Designing a minibinder against an SRPBCC domain-containing protein

The target is an SRPBCC domain-containing protein, with the sequence: MELYTEIQINATPERLWRILTDFASYPQWNPFIRRASGKPEKGEQLEVYLQPEGAGGMTFQPRVLKAEPGRELRWRGHLLIPGLFDGEHIFIIEPLVAGGVRFIQREIVTGLLVPLFAQ

The starting binder is: MKKEKFDPKELFAEFMRALEQATKSGSPEELFEKAKRLKKRFRKSGNKNPLDDILKAFQDYQLLQQRALAELVEDDEEEDEEEEEEEEEE

Co-folded model of the target and the binder:
């Protein structure tokens, strides 16, 4: 189960990366990941607080799978135990020839609970 | 007040709330049971394809997030005056 979004941003890859990985700033601008903390480095465990508008939130402790400055940040977390309900979130920064970047988000959801909701 | 069909954002919020509550029990079996009950509840409320609606809401939140990020990043660069040719001031 997979989601994909993209947007073109008029900024350098390095500036976008700096802001993307400035987790302390997330409460001030991010309407979905309301808080995040930890080191954006492969192998590190983060704390991520997702709060949908108008509801309570949920805290996850994903592990960073990949962190290439100015290129890709990828993490994976789970509910309760691995394999039950897992989410992998991927941020991709692609430089554009004409300047600016293409910022891509992918979400890959897997686990035993997924078929239950699929029908 | 009465049970009504959830729009995608409301459905996603209920989904997240239910998952958070279920994980507090700490039992995979209880999580499965609560997930089954949630699916049934959503279908009874008129959400015939609750997974599709949940995914749409998730995608909508990602779109909002990346739009907000773009505005933050671009505003800082564009609102700064780009007077990089001040080298020749006399």
């Amino acid at each position: 189960m997979e989601l994909y979004t993209e947007i073109q941003i008029n900024a350098t890859p390095e500036r976008l990366w700096r802001i993307l990985t400035d987790f302390a700033s997330y409460p001030q601008w991010n309407p979905f990941i309301r808080r995040a903390s930890g080191k954006p480095e492969k192998g590190e465990q983060l704390e991520v607080y997702l709060q949908p508008e108008g509801a309570g939130g949920m805290t996850f402790q994903p592990r960073v799978l990949k962190a290439e400055p100015g290129r890709e940040l990828r993490w994976r977390g789970h509910l309760l135990i691995p394999g039950l309900f897992d989410g992998e979130h991927i941020f991709i920064i692609e430089p554009l020839v004409a300047g600016g970047v293409r910022f891509i988000q992918r979400e890959i959801v897997t686990g035993l609970l997924v078929p239950l909701f699929a029908q | 007040m009465k049970k009504e069909k959830f729009d995608p954002k409301e459905l996603f919020a209920e989904f997240m709330r239910a998952l958070e509550q279920a994980t507090k029990s700490g039992s995979p079996e209880e999580l499965f049971e609560k997930a089954k009950r949630l699916k049934k509840r959503f279908r009874k409320s008129g959400n015939k394809n609750p997974l599709d609606d949940i995914l749409k809401a998730f995608q909508d939140y990602q779109l909002l997030q990346q739009r907000a990020l773009a505005e933050l990043v671009e505003d800082d660069e564009e609102e700064d005056e780009e007077e990089e040719e001040e080298e020749e001031e006399e």

All structures and binding effects here are model predictions, not experimental findings.

The first candidate carries Glu74Gln, in the binder's third helix. Glu74 rests against target Ile9 and Asn10 and hydrogen-bonds to the Asn10 backbone. With this swap, the binder is predicted to bind about equally well. Glutamine makes the same contacts, so the charge seems dispensable. The starting design remains the current lead.

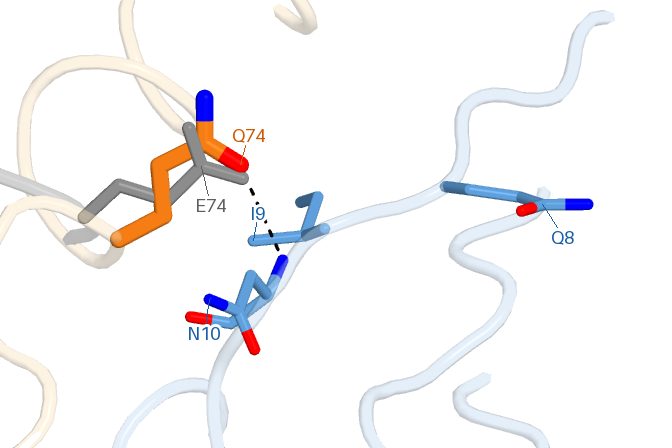
Glu74Gln beside target Gln8, Ile9 and Asn10, with the old side chain gray, the new one orange and target residues blue. Each close-up shows one of several predicted models, with close polar atoms joined by dashes; the description keeps to bonds found in a majority of the models.

The next candidate, Leu19Ala/Ala35Gln/Lys39Leu/Gln62Pro, spans all three helices. Leu19, in the first, touches target Met58 and Leu79. Ala35 and Lys39, in the second, meet target Phe117, and the lysine also bonds to the Leu116 backbone. Gln62, in the third, bonds through its backbone to target Gln105. Engineered into the current lead, these swaps greatly loosen predicted binding and are dropped. Ala19 loses Met58, while Gln35 and Leu39 only graze Leu116. Pro62 keeps its bond, but may strain the helix.

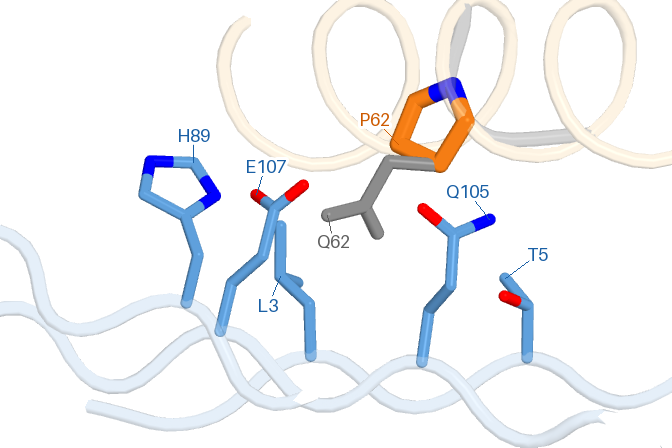
Gln62Pro with target Leu3, Thr5, His89, Gln105 and Glu107.

Gln66Asn shortens a third-helix side chain that hydrogen-bonds to target Thr5 and Gln105 and lies against Thr5, Glu6, Ile7 and Phe103. The swap raises predicted affinity, and this candidate becomes the current lead. Asparagine keeps both bonds and the packing on Ile7 and Phe103. The shorter amide may seat the helix better against the target's strands.

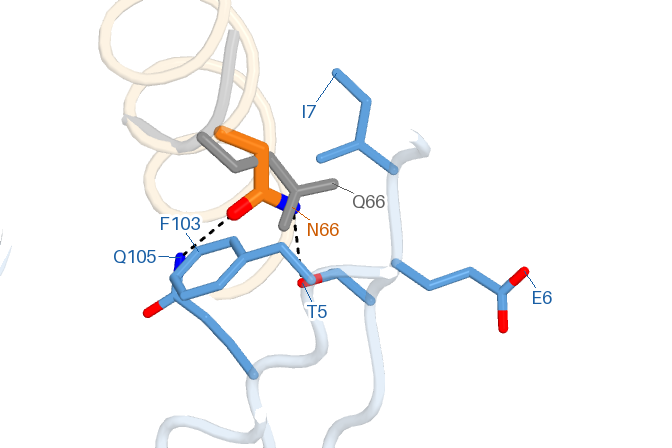
Gln66Asn among target Thr5, Glu6, Ile7, Phe103 and Gln105.

Phe15Gly/Phe32Ile/Tyr61Arg/Ala70Glu replaces an aromatic residue in each helix, plus a third-helix alanine. On the target, Phe15 covers Phe85 and Phe117, the binder's Phe32 meets Leu112 and Leu116, Tyr61 touches Phe32 and Pro52, and Ala70 touches Ile9. This form is predicted to perform far worse than the current lead, which stands. No reliable binding arrangement emerges. Losing so much aromatic surface is a plausible cause, though no single swap can be blamed.

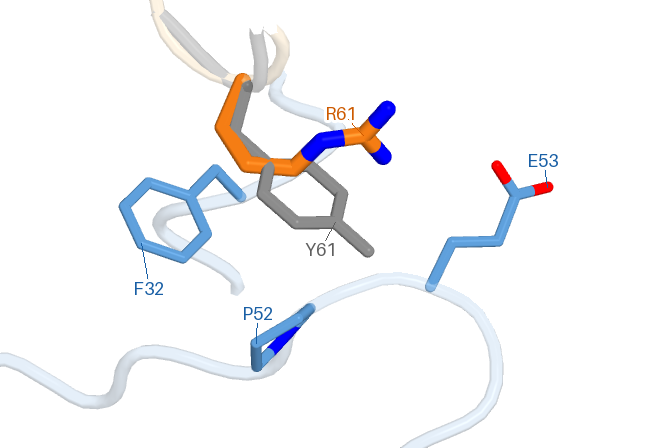
Tyr61Arg near target Phe32, Pro52 and Glu53.

Phe15Tyr/Leu69Phe/Val73His/Glu74Leu revisits position 15, over target Phe85 and Phe117, and alters the third helix. There Leu69 sits among target Leu16, Trp29 and Phe103, Val73 meets Ile9, Leu16 and Ile19, and Glu74 bonds to the Asn10 backbone. The change badly hurts predicted binding and is discarded. Tyr15 keeps its partners and Phe69 reaches additional ones, but His73 gives up Ile19 and Leu74 leaves the interface. Extra contacts need not mean a better fit, and the new rings may crowd this hydrophobic patch.

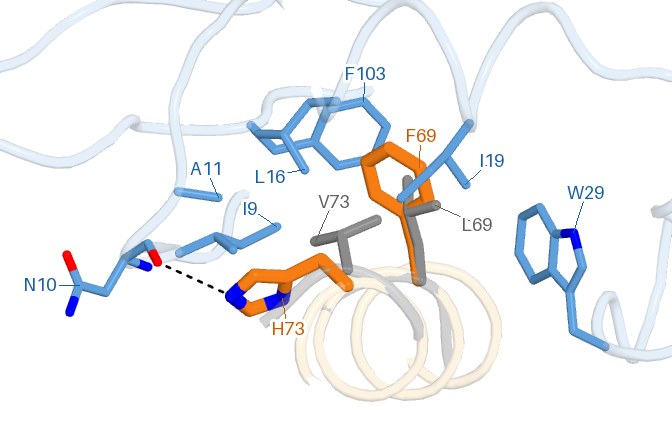
Leu69Phe and Val73His with target Ile9, Asn10, Ala11, Leu16, Ile19, Trp29 and Phe103.

In Met16Phe/Leu19Met/Leu31Val/Ala68Gly, all the outgoing residues are nonpolar. Met16, in the first helix, touches target Pro52 and Met58, and Leu19 touches Met58, Leu79 and Leu80. Leu31, in the second, meets target Leu80, Ile81 and Leu84, while Ala68, in the third, meets Trp29. Should the binder carry these swaps, its affinity is expected to rise, and they enter the current lead. Phe16 adds target Phe32 and Leu50, and the binder's Lys9 forms a salt bridge with target Glu53. Since the other three positions shed contacts, the ring filling a hydrophobic hollow is the likeliest explanation, though it is not tested alone.

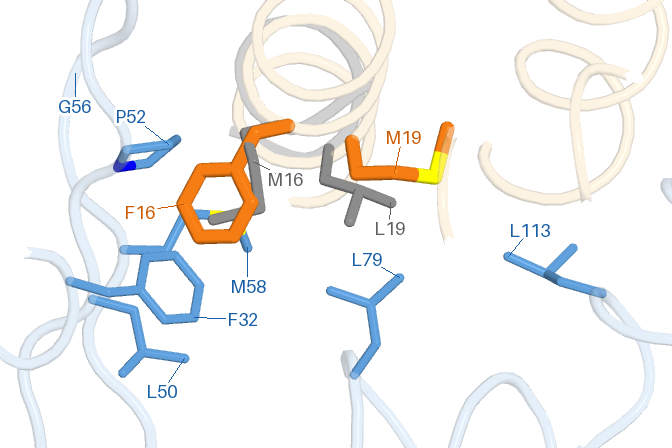
Met16Phe and Leu19Met with target Phe32, Leu50, Pro52, Gly56, Met58, Leu79 and Leu113.

Ala35Leu/Gln62Glu/Leu64Glu/Arg67Met comes next. Ala35 faces target Leu113 and Phe117. Along the third helix, Gln62 bonds to target Thr5 and Gln105, Leu64 touches Pro31, and Arg67 brushes Ile7. With these swaps, the binder is predicted to bind worse, so they are set aside. Leu35 adds Leu116 and Met67 remains peripheral, but Glu64 barely reaches Pro31 and Glu62 lies near target Glu107. Repulsion between like charges may contribute, as may the loss of the binder's Lys9 salt bridge.

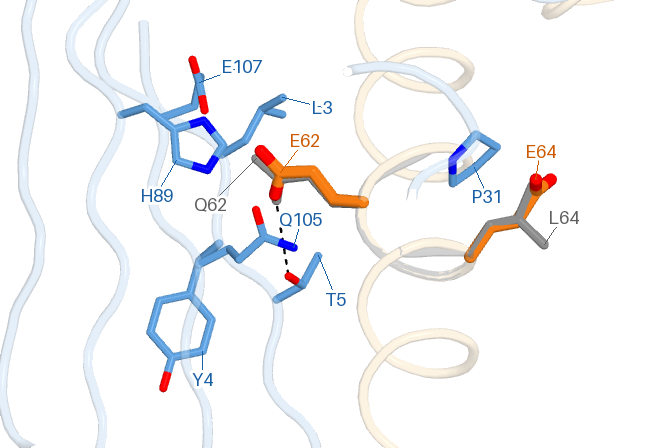
Gln62Glu and Leu64Glu with target Leu3, Tyr4, Thr5, Pro31, His89, Gln105 and Glu107.

Glu20Ala trims a first-helix residue lying against target Met58. Introduced into the current lead, it preserves predicted binding and is not retained. Alanine still reaches Met58, suggesting that the carboxylate adds little.

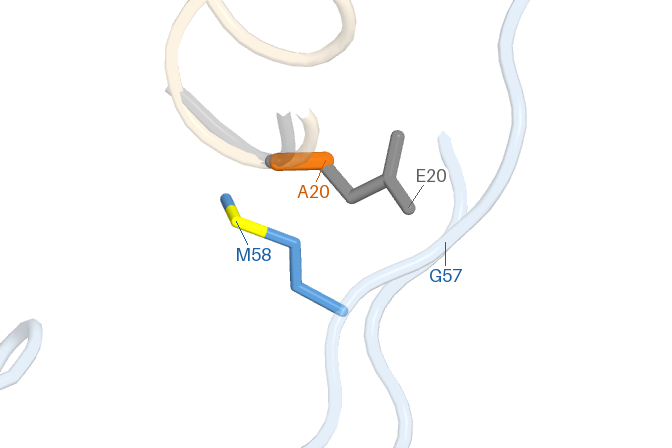
Glu20Ala beside target Gly57 and Met58.

Val73Leu enlarges a third-helix residue that touches target Ile9 and Ile19. Predicted affinity is essentially unchanged, and valine stays. Leucine also reaches target Ala11, Arg15 and Leu16, so the site seems to have room for a larger aliphatic group without rewarding it.

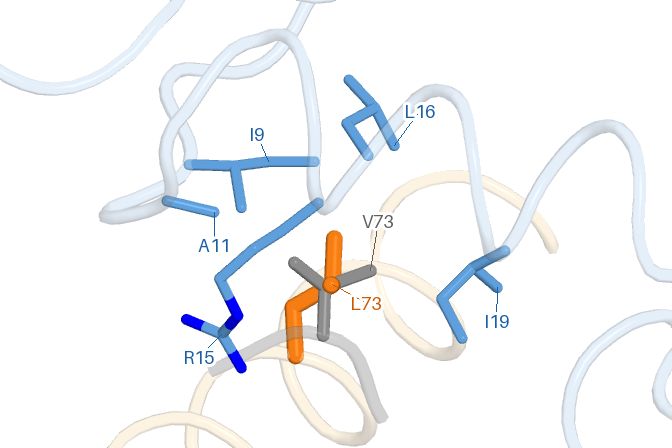
Val73Leu among target Ile9, Ala11, Arg15, Leu16 and Ile19.

Lys39Gln changes a second-helix residue that lies on target Phe117 and bonds to the backbones of Leu116 and Gln119. This form is predicted to perform on a par with the current lead, which keeps lysine. Glutamine retains Phe117 and the Gln119 bond, so a long polar side chain appears sufficient, charged or not.

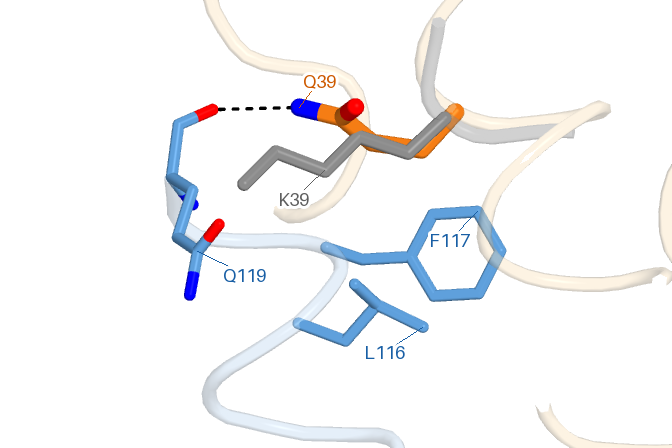
Lys39Gln with target Leu116, Phe117 and Gln119.

Phe42Tyr adds a hydroxyl to a second-helix ring that rests on target Phe117. The change hurts predicted binding and is rejected. Tyr42 has no stable contact with the target, and the binder's Ala35 loses target Leu113. The polar group probably suits this hydrophobic spot poorly.

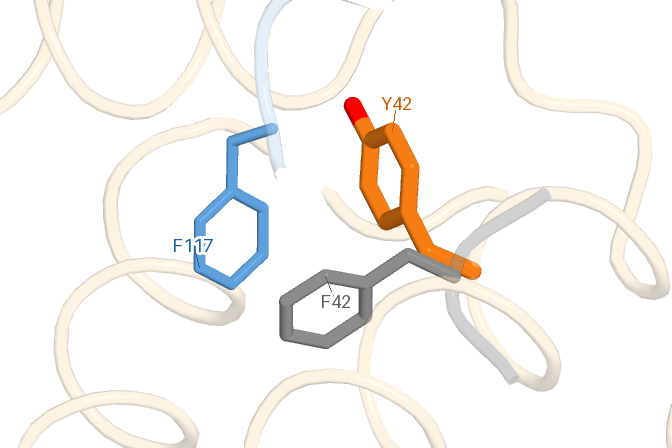
Phe42Tyr beside target Phe117.

The following candidate is Phe12Arg/Gln62Val/Asn66Phe/Gly68Ala. Phe12, in the first helix, covers target Phe32 and Pro52. Gln62 and Asn66 both bond to target Thr5 and Gln105, and Gly68 skims Trp29. Should the binder carry these swaps, its affinity is expected to fall steeply, so none is kept. Ala68 regains Trp29, but Arg12 only grazes Pro52, and Val62 and Phe66 pack without hydrogen bonds. Lost aromatic packing and unsatisfied polar groups on the target could both be responsible.

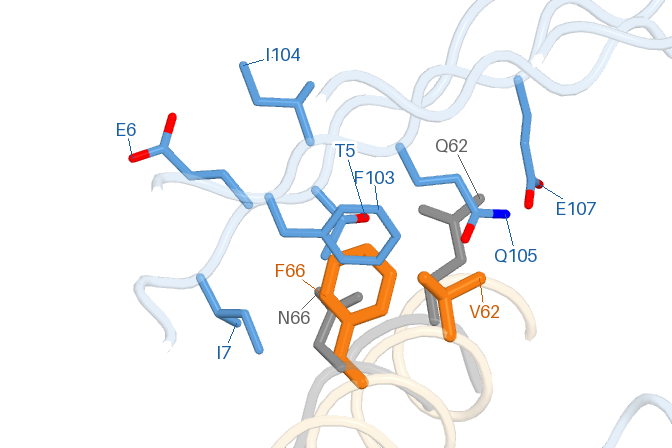
Asn66Phe and Gln62Val with target Thr5, Glu6, Ile7, Phe103, Ile104, Gln105 and Glu107.

Ala35Gly/Asn66Asp/Leu69Tyr/Leu72Gln alters Ala35, against target Leu113 and Phe117, and three third-helix residues. Asn66 bonds to target Thr5 and Gln105, Leu69 meets Leu16, Trp29 and Phe103, and Leu72 meets Ile19 and Trp29. If these swaps are made, the binder is predicted to bind far worse, and the current lead holds. The model finds no convincing placement on the target. Plausibly, Asp66 cannot donate hydrogen bonds as the amide does, while Tyr69 and Gln72 bring polar groups to a hydrophobic surface.

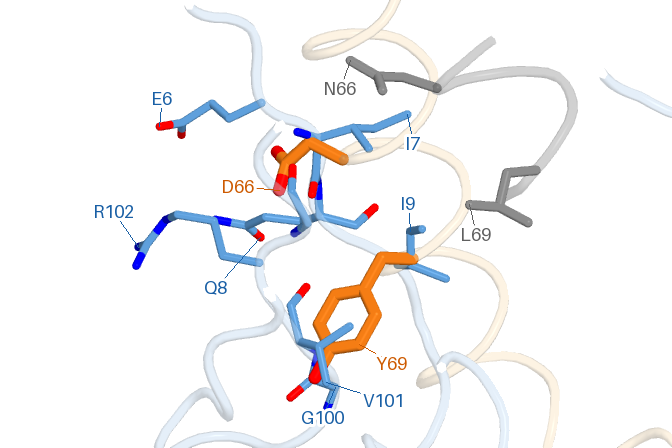
Asn66Asp and Leu69Tyr, overlaid on the earlier design's pose, with target Glu6, Ile7, Gln8, Ile9 and Gly100 to Phe103.

Phe12Leu/Leu63Gln/Leu69Gln/Asp80Glu again changes Phe12, over target Phe32 and Pro52. In the third helix, Leu63 touches target Thr5, Leu69 sits among Leu16, Trp29 and Phe103, and Asp80 just reaches Arg15. Built into the current lead, these swaps loosen predicted binding and are abandoned. Leu12 and Gln69 keep their neighbors, while Gln63 slips back from Thr5. Glu80 gains a salt bridge to Arg15, but the binder's Lys9 loses its own. An amide in the hydrophobic pocket at position 69 is a likely cost.

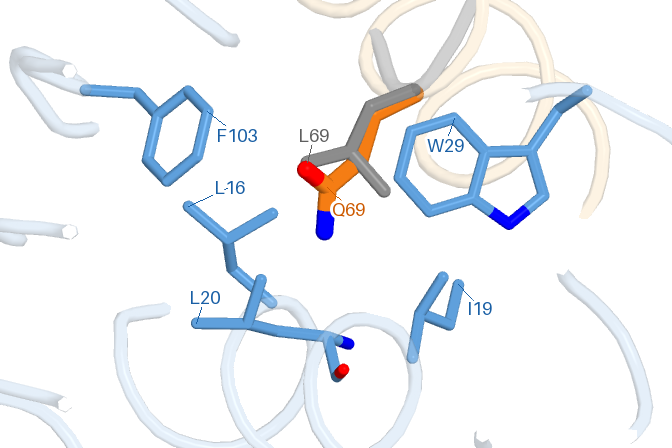
Leu69Gln among target Leu16, Ile19, Leu20, Trp29 and Phe103.

Arg43Thr/Pro50Met/Leu55Val/Gly68Val replaces Arg43, which bonds from the second helix to the backbone of target Gln119. In the third, Pro50 touches target Phe117, Leu55 touches Met1 and Leu3, and Gly68 skims Trp29. Predicted affinity stays about the same, and the current lead is unchanged. Thr43 leaves the interface and Val55 loses Leu3, whereas Met50 keeps Phe117 and Val68 settles on Trp29. These positions may be tolerant, or gains and losses may cancel.

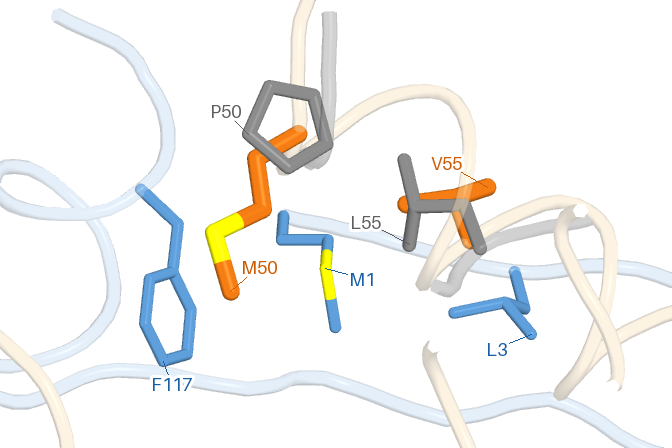
Leu55Val and Pro50Met with target Met1, Leu3 and Phe117.

In Arg17Asp/Gln62Met/Gln65Glu/Ala70Lys, the outgoing Arg17 bonds from the first helix to the backbone of target Gly54. In the third, Gln62 bonds to target Thr5 and Gln105, Gln65 bonds to Asn30 and Gln105, and Ala70 touches Ile9. This form is predicted to outperform the current lead and replaces it. Met62 gives up the Thr5 bond but spreads across Leu3, Thr5, His89, Gln105, Arg106 and Glu107. Lys70 adds Ile7 and a bond to the Gln8 backbone, Asp17 bonds to the Gly56 backbone, and Glu65 keeps its Gln105 bond. A flexible, uncharged side chain at 62 may suit these strands better than proline, valine or glutamate, although the credit belongs to the whole set.

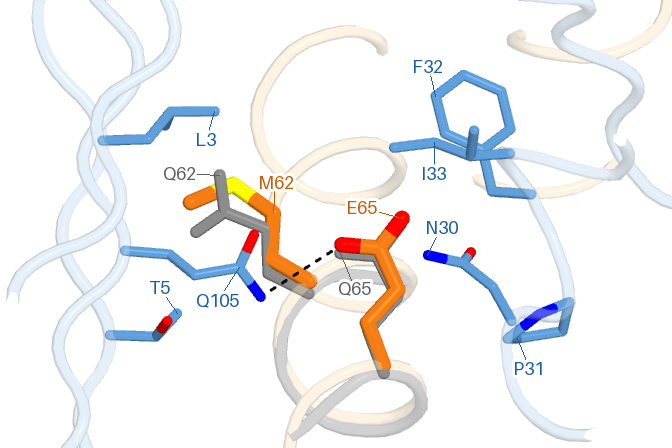
Gln62Met and Gln65Glu with target Leu3, Thr5, Asn30, Pro31, Phe32, Ile33 and Gln105.

Ala13Ser/Asp17Ser/Pro28Leu/Leu51Phe touches every helix. In the first, Ala13 meets target Gly54 and Asp17 engages Ala55 and Gly56. Pro28, in the second, meets target Leu80 and Ile81, and Leu51, in the third, meets Phe117 and Ala118. The change hurts predicted binding and is not adopted. Ser13 bonds to the Glu53 backbone, Ser17 loses its bond, and Leu28 trades Leu80 for Leu84. Phe51 reaches Met1 and Val114, but the binder's Phe42, Pro50 and Ile54 all lose target Phe117, suggesting that the bulkier ring displaces them.

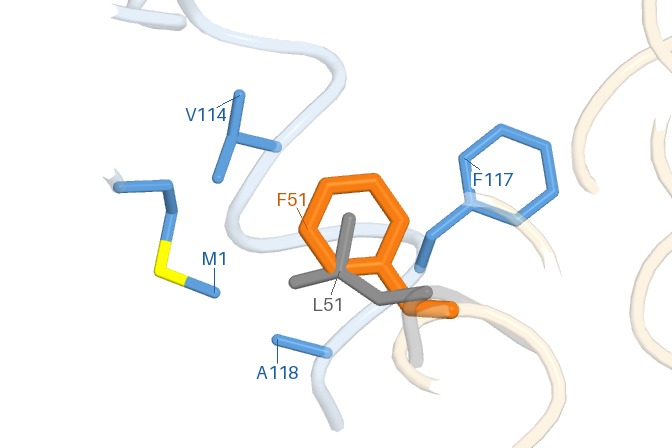
Leu51Phe among target Met1, Val114, Phe117 and Ala118.

The best design overall carries Met16Phe/Arg17Asp/Leu19Met/Leu31Val/Gln62Met/Gln65Glu/Gln66Asn/Ala68Gly/Ala70Lys and is predicted to bind far better than the start. Its sequence is: MKKEKFDPKELFAEFFDAMEQATKSGSPEEVFEKAKRLKKRFRKSGNKNPLDDILKAFQDYMLLENRGLKELVEDDEEEDEEEEEEEEEE

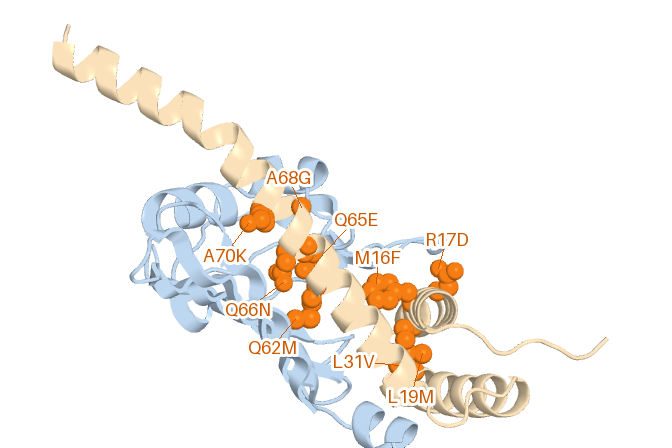
The final complex, with the target pale blue, the binder pale orange and side chains that differ from the start as orange spheres.

The predictions favor a largely hydrophobic interface with a few well-placed polar groups. They favor aromatic binder residues at 12, 16 and 61 around target Phe32 and Pro52, and Phe15, Phe42 and Leu51 around target Phe117, with a small residue at 35. Along the target's strands, they favor methionine at 62, a short amide at 66 to pair with Thr5 and Gln105, and lysine at 70. Leucines at 69 and 72 and an aliphatic residue at 73 suit the patch around target Trp29 and Ile19, while charge appears optional at binder positions 20, 39 and 74. They disfavor a hydroxyl at 42, bulky or polar residues at 69, proline or an acid at 62, and stripping aromatic rings from the interface. Of these warnings, only the first rests on an isolated swap, and the others are inferred from combinations.